Mutational analysis of a minibinder against a sugar phosphate isomerase

The target was a sugar phosphate isomerase from Actinomycetes, or possibly one domain of it.

Target sequence: MTGKGALGNGWSADEAARAKLLAGVSAAEIAELYRYGDTHEKLAILKALELEDIEQAVGSHGTALIEDAIRTNDQRLLAAALGPYATKHLSRTAFRQAVLKCVFAGVPLAAVDGLPERADDELRRMMADFAAERRAAGRSVPVDLQPYLEG

Starting binder sequence: MRNYDLSGVPDMTLEEALALFEELEDDYFETKEEIYARDDSEENSREFVRETRKYWKHIGEMFDRYFANNQ

Structure prediction before any mutation:
């Protein structure tokens, strides 16, 4: 349990340790822990949403936590919000908006769970508009956008 | 609750942090069982949240010392 690569899913050791304490914690208690948690504590909760027991405990109520994280300017919280739980529970509209925020914020698109499968025509059009705006301004287009522009 | 104050402990290996975490985890789940053995009150739920946050802060202190060594 050392460093991000050792966890195989982008977890740091402190996040994994904190997530283990969430076993058997109710949805309401998880929400309170998130509300008052610091960034590292919030990251632990957001990443824990992919764990079957935690997903079952929160049900769809975890979308409020995800949406709070998406509203921040913290790249780590934004990336953690867009894991497997978000793939299952975010609406298409919310997902598209969150992905565009990743693009604007510089969060690598590889961090977004399920993006190749969920990038519909509307999202691809939005990405193409972003790329065109950057080119018109004489700015580079993030290289990780290219696969989504080819269609 | 055991005292997990790490003030004065400048460095910690991953192995030391994991060993201390195992003790903390056992103590945490004992504390959880004690709180919920009383009843299902809102007061006990708030106490549980406060206790969890204390354990989470100790986890942060453990791994901050580890991370300071292994940046």
């Amino acid at each position: 349990m050392t460093g991000k690569g050792a966890l195989g899913n982008g977890w740091s050791a402190d996040e994994a340790a904190r997530a283990k304490l969430l076993a058997g914690v109710s949805a309401a208690e998880i929400a309170e822990l998130y509300r008052y948690g610091d960034t590292h504590e919030k990251l632990a909760i957001l990443k824990a949403l992919e764990l079957e027991d935690i997903e079952q405990a929160v049900g769809s109520h975890g979308t409020a936590l995800i949406e709070d994280a998406i509203r921040t300017n913290d790249q780590r919280l934004l990336a953690a919000a867009l894991g497997p739980y978000a793939t299952k529970h975010l609406s298409r509209t919310a997902f598209r908006q969150a992905v565009l925020k990743c693009v604007f914020a510089g969060v690598p698109l590889a961090a977004v769970d399920g993006l190749p499968e969920r990038a519909d025509d509307e999202l691809r059009r939005m990405m193409a508009d972003f790329a065109a705006e950057r080119r018109a301004a004489g700015r580079s287009v993030p290289v990780d956008l290219q696969p989504y522009l080819e269609g | 609750m055991r005292n997990y104050d790490l003030s004065g402990v400048p460095d910690m290996t991953l192995e030391e942090a994991l060993a201390l975490f195992e003790e903390l985890e056992d103590d945490y789940f004992e504390t959880k069982e004690e709180i919920y053995a009383r009843d299902d009150s809102e007061e006990n739920s708030r106490e549980f949240v406060r206790e969890t946050r204390k354990y989470w802060k100790h986890i942060g202190e453990m791994f901050d010392r580890y991370f300071a060594n292994n940046q």

All structures and binding effects were computed rather than measured.

The F21→R + K57→R + G60→D variant of the binder was predicted to bind far worse than the starting design and was dropped. Binder F21 had rested against target A17, K20 and L21, K57 had formed salt bridges with target D38 and E41, and G60 had grazed target R18. The variant could not be placed reliably on the target. Adding charge at closely fitting sites may have been responsible, but no single mutation could be blamed.

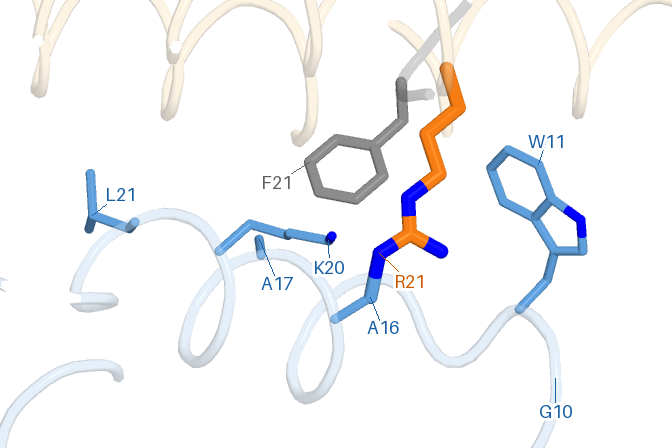
F21→R near target A17, K20 and L21, with the old side chain gray, the new one orange and target residues blue. Throughout, dashed lines are the polar contacts of just the one model drawn; some don't hold up in repeat predictions, and the text doesn't count them.

When F48→Y was modeled in the binder's second helix, the complex was destabilized. Both rings lay against target V25 and E29, but binder K32 lost its hydrogen bond to the target G24 backbone, and binder I59 lost contact with target D14. The added hydroxyl may have fitted poorly and shifted the binder.

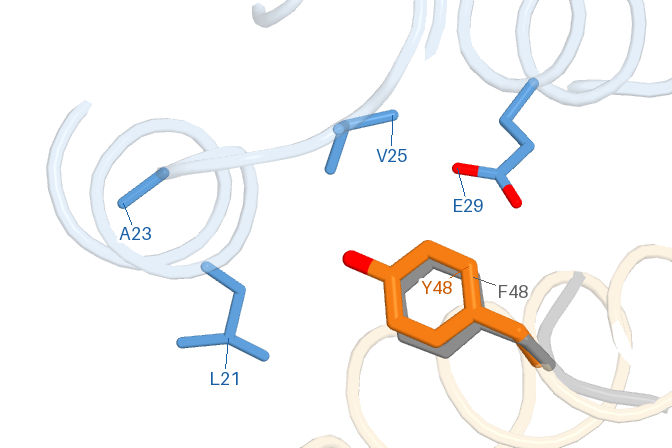
F48→Y beside target V25 and E29.

For D40→P + F48→L + W56→F, the predicted outcome was a gain of affinity, and this design became the parent. Binder F56 gave up tryptophan's hydrogen bond to the target R18 backbone and its contacts with target L33 and I45, but kept a main-chain bond to R18 and reached target L21. Binder L48 retained contact only with target E29, while loop position 40 made no lasting contact before or after. Proline may have stiffened the loop, although this design did not separate the contributions.

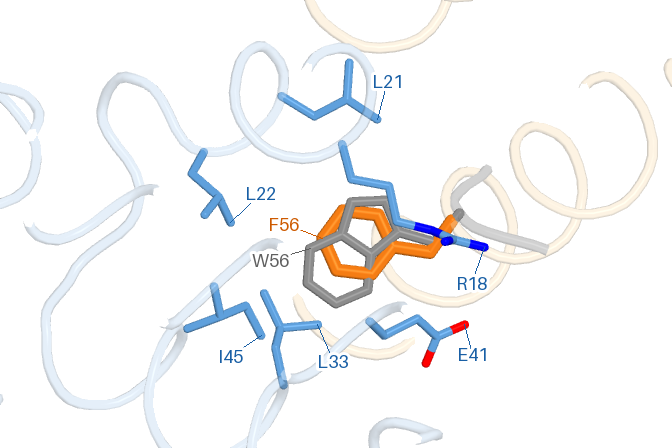
W56→F among target R18, L21, L22, L33, E41 and I45.

With F29→Y + R53→N + F56→V, predicted target engagement was greatly reduced relative to the parent, and no dependable binding arrangement emerged. Binder F29 had touched target A23, while R53 had lain along target L33 and Y36, bonded to the latter's backbone and paired with target E41. Shortening both R53 and the aromatic F56 plausibly removed much of the second helix's grip.

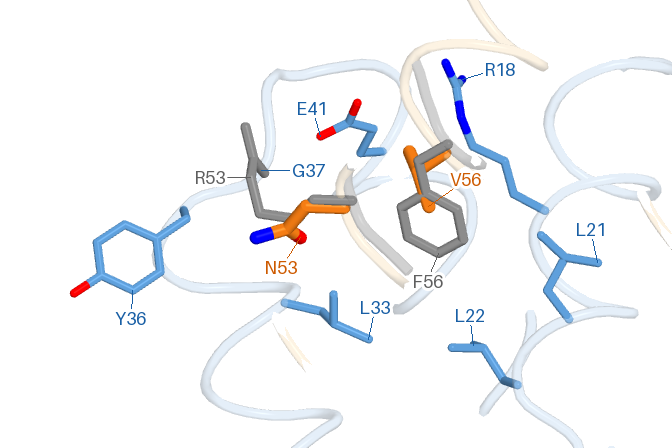
F56→V + R53→N, laid onto the parent's pose, near target R18, L21, L33, Y36 and E41.

After K32→R in the first helix, the modeled complex stayed about as stable as before, and the parent was retained. Lysine had hydrogen-bonded to the backbone of target L21 and A23, whereas arginine formed a salt bridge with target E29. Binder Y36 lost its own contacts with that glutamate, so the new bridge apparently only offset what was given up.

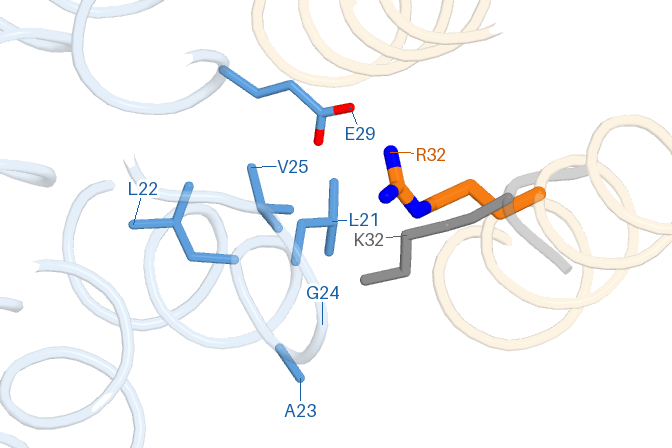
K32→R near target L21, A23 and E29.

The H58→V variant was predicted to bind better and was kept as the new parent. Neither residue at this second-helix position contacted the target consistently. Elsewhere, binder F67 gained contact with target A13, and binder L24 lost contact with target L21. These small shifts did not explain the improvement, which may have been indirect.

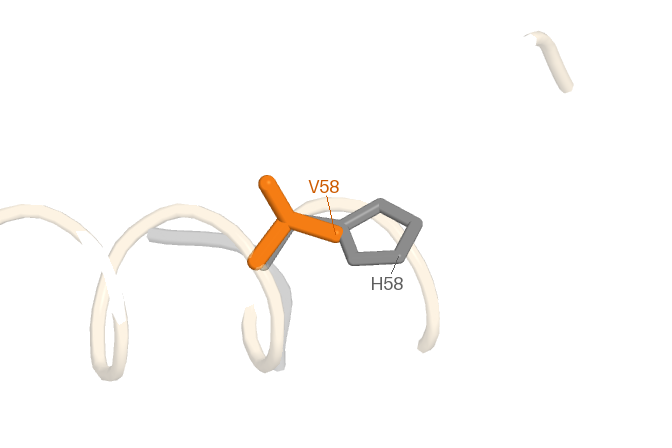
H58→V, with no target residue near enough to be drawn.

When K32→F + Y36→R + I59→V was modeled, the stability of the complex was essentially unaffected, and the mutations were not adopted. Binder F32 exchanged lysine's hydrogen bonds for packing against target G24 and V25. Binder R36 replaced tyrosine's hydrogen bond to target E29 with a salt bridge and also bonded to the target G24 backbone. The smaller V59 only brushed target D14, A17, R18 and L21, where isoleucine had packed. Gains and losses may have balanced.

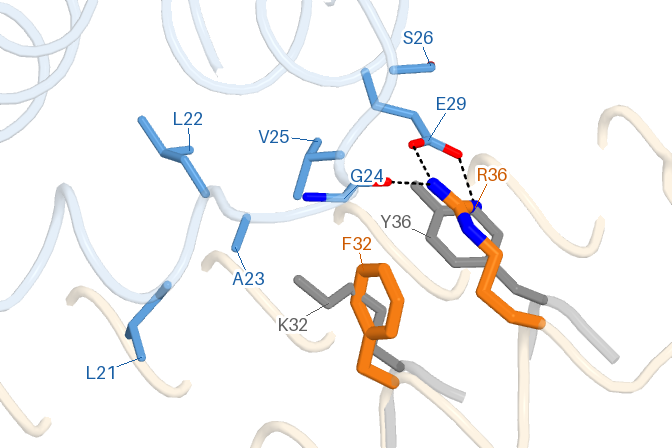
Y36→R + K32→F near target G24, V25 and E29.

For Y55→R + K57→Q + G60→L, the prediction was a large loss of affinity. Binder R55 still lay against target L21, and L60, like glycine, scarcely reached target R18. The clearest change was at binder position 57, where neutral glutamine lost the salt bridges to target D38 and E41. This suggested that the acidic patch needs a positive partner, although the other mutations may have contributed.

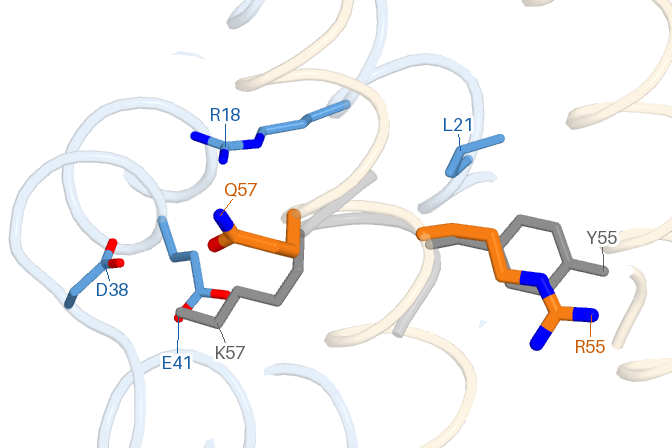
K57→Q + Y55→R near target R18, L21, D38 and E41.

The effect of Y28→F + I59→L + F67→W was to reduce predicted engagement relative to the parent. Binder F28 preserved the contact with target L21, but L59 no longer reached target D14, and W67 met target G3 instead of A13. Binder F21 and K32 also lost their interactions with target L21. Although chemically conservative, these changes in shape together appeared to disturb the fit.

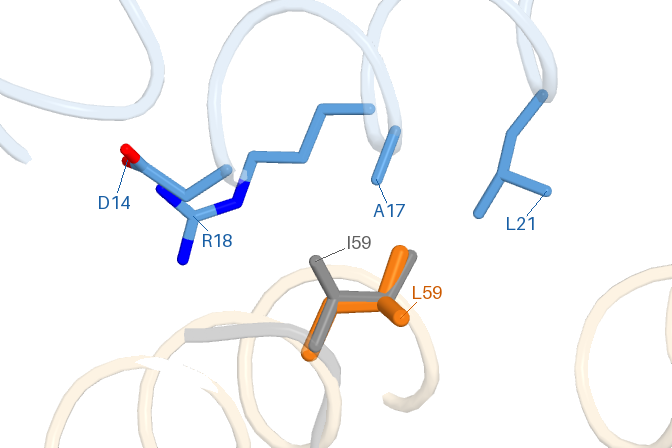
I59→L beside target D14, A17, R18 and L21.

Owing to F56→E, the predicted complex weakened sharply, and the binder could no longer be positioned with confidence. Phenylalanine had sat among target R18, L21, L33 and E41. Glutamate would bring a negative charge against the leucines and close to target E41, a likely penalty that the nearby arginine apparently could not offset.

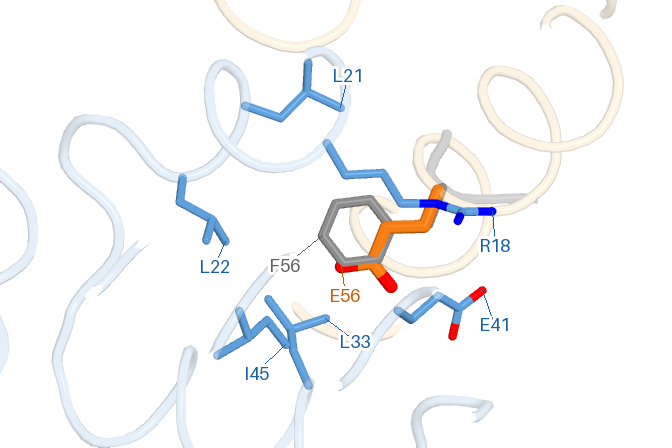
F56→E, laid onto the parent's pose, among target R18, L21, L33 and E41.

The F29→I variant brought neither gain nor loss in predicted binding and was set aside. Binder F29 had touched target L21 from the first helix, whereas isoleucine made no persistent contact. The ring therefore seemed dispensable, perhaps because other binder residues also covered that leucine.

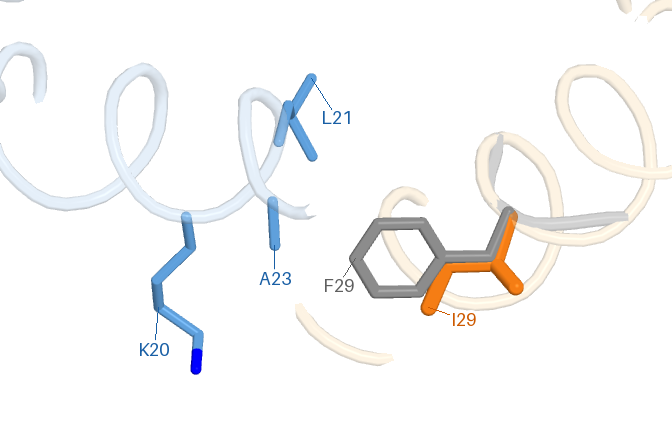
F29→I near target K20, L21 and A23.

When V49→E + F56→L + I59→L was modeled, the complex was severely destabilized and its geometry became uncertain. Binder V49 had nestled against target E29, E32 and L33, so a glutamate there would probably be repelled by the acidic residues. The loss of the F56 ring and the reshaping of position 59 could also have mattered.

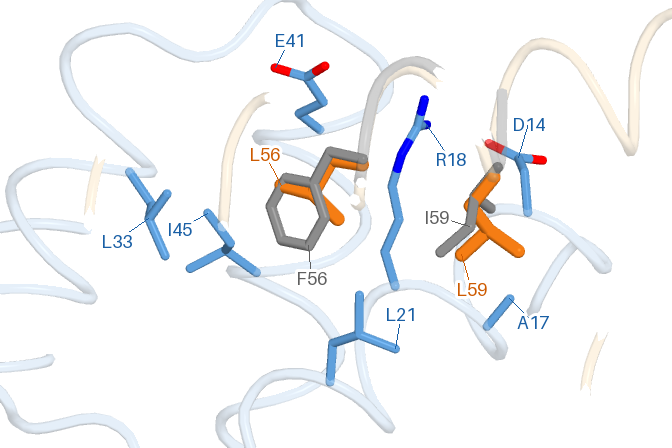
F56→L + I59→L, laid onto the parent's pose, near target A17, R18, L21 and L33.

For K32→Q, no appreciable change in affinity was predicted, and lysine was retained. Glutamine kept the hydrogen bond to the target A23 backbone but not that to L21, while binder Y36 shifted its packing from target E29 to V25. A positive charge thus appeared unnecessary at position 32.

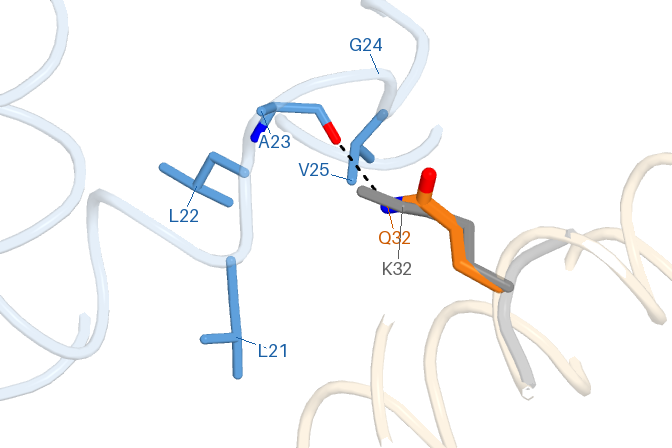
K32→Q near target L21, A23 and G24.

With T52→R, computed engagement fell far below that of the parent. Threonine had contacted target L33 from the second helix, and arginine kept that contact while adding target V25 and a salt bridge to E29. However, binder Y36 lost its hydrogen bond to target E29, and binder F21 and K32 lost interactions with target L21. The long, charged side chain probably crowded a site suited to a compact one.

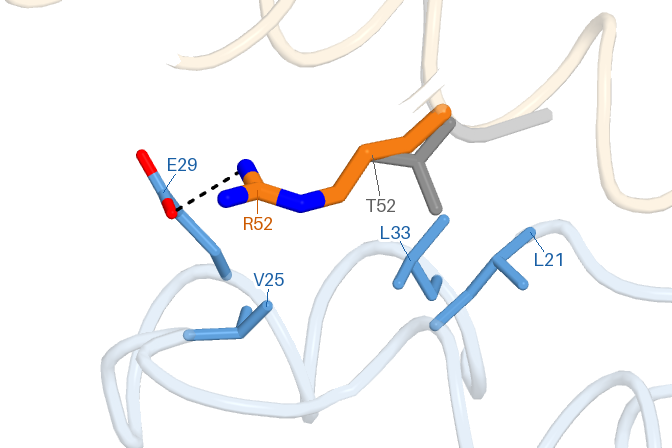
T52→R among target L21, V25, E29 and L33.

Owing to L48→Y, the modeled complex weakened. Tyrosine reached target V25 as well as E29, but binder K32 lost its bond to the target L21 backbone, and binder Y36 no longer packed against target E29. Tyrosine had now fared worse than both phenylalanine and leucine here, consistent with a poorly accommodated hydroxyl.

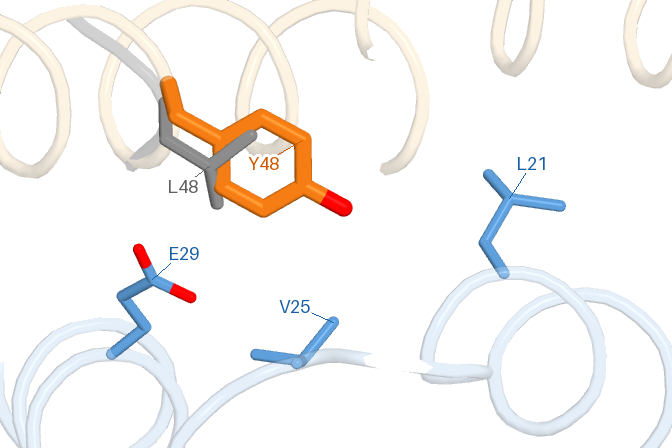
L48→Y near target L21, V25 and E29.

The L14→E + P40→D + F56→W variant was predicted to bind worse and was discarded. Tryptophan regained its hydrogen bond to the target R18 backbone and contacts with target L22 and I45, but neither it nor binder F21 packed against target L21. Binder position 14 lost a marginal contact with target M1, and position 40 remained off the interface. The result fitted a benefit from P40 or F56, but L14→E prevented a firm assignment.

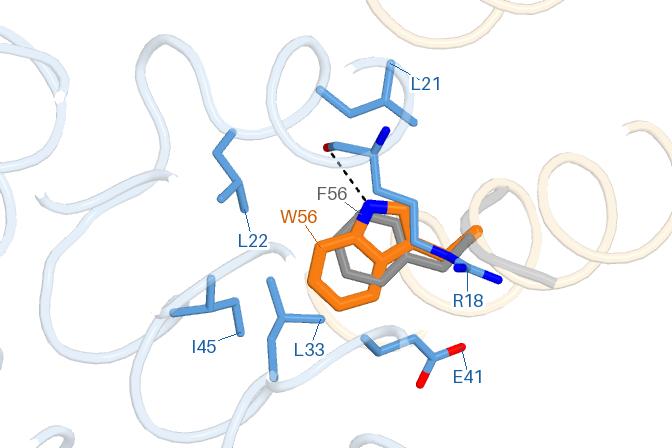
F56→W among target R18, L21, L22, L33, E41 and I45.

When I59→V was modeled alone, the complex was about as stable as before, and isoleucine was kept. Valine only skimmed target D14, A17, R18 and L21, while binder E25 gained contact with target L21 and binder F56 with target L22. These adjustments may have compensated for the shorter side chain.

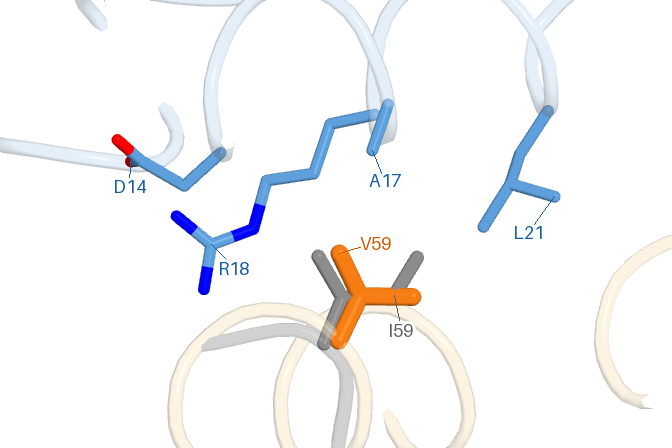
I59→V beside target D14, A17, R18 and L21.

For L48→F, predicted affinity was essentially unchanged, and the parent stood. Phenylalanine added target V25 to the contact with E29, while binder K32 lost its hydrogen bonds to the target backbone. This neutral reversal suggested that F48→L had contributed little to the earlier gain.

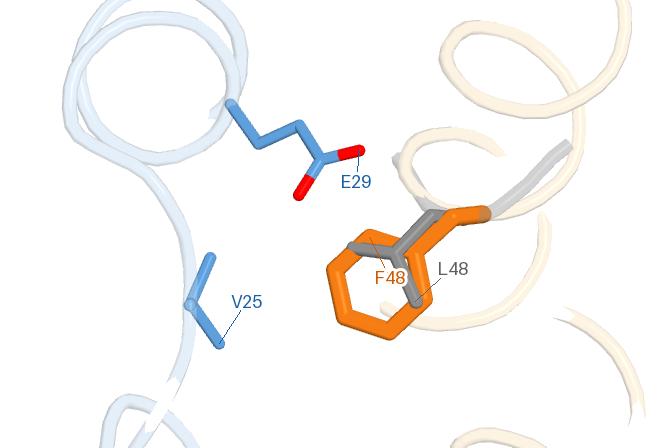
L48→F beside target V25 and E29.

The best design overall carried D40→P + F48→L + W56→F + H58→V and was predicted to bind far better than the starting design, with a confidently modeled interface.

Final binder sequence: MRNYDLSGVPDMTLEEALALFEELEDDYFETKEEIYARDPSEENSRELVRETRKYFKVIGEMFDRYFANNQ

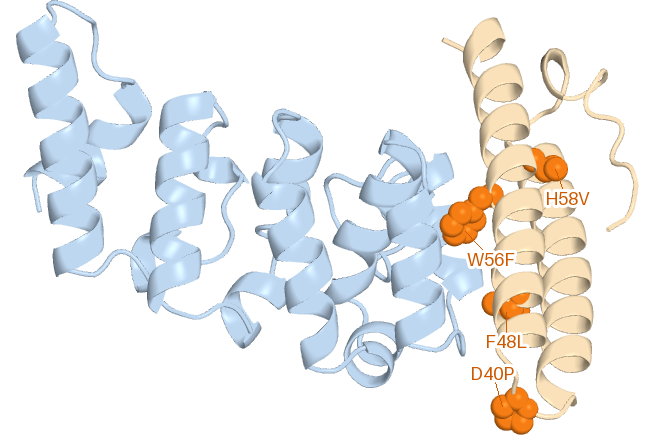
The final complex, with the target pale blue, the binder pale orange and the side chains that differ from the start as orange spheres.

Taken together, the predictions favored a binder that covered target A17, R18, L21 and L33 with nonpolar side chains. An aromatic residue at binder position 56 appeared central, with phenylalanine in the best design, supported by F21, Y28, Y55, F63 and either isoleucine or valine at 59. Around this core, the favored design paired binder R53 and K57 with the acidic patch at target D38 and E41, and hydrogen-bonded binder Y36 and S45 to target E29. It had compact residues at binder positions 49 and 52, and either leucine or phenylalanine served at 48. Positions 29 and 32 were tolerant, while away from the interface V58 was favored, as P40 may have been.

The predictions disfavored glutamate at binder position 56, arginine at 52 and tyrosine at 48. With less certainty, because the mutations came in combination, they also argued against aliphatic residues at 56, charges at 21 or 49, larger residues at 60, and removal of the positive charge at 53 or 57. New salt bridges to target E29 displaced existing interactions and brought no predicted gain.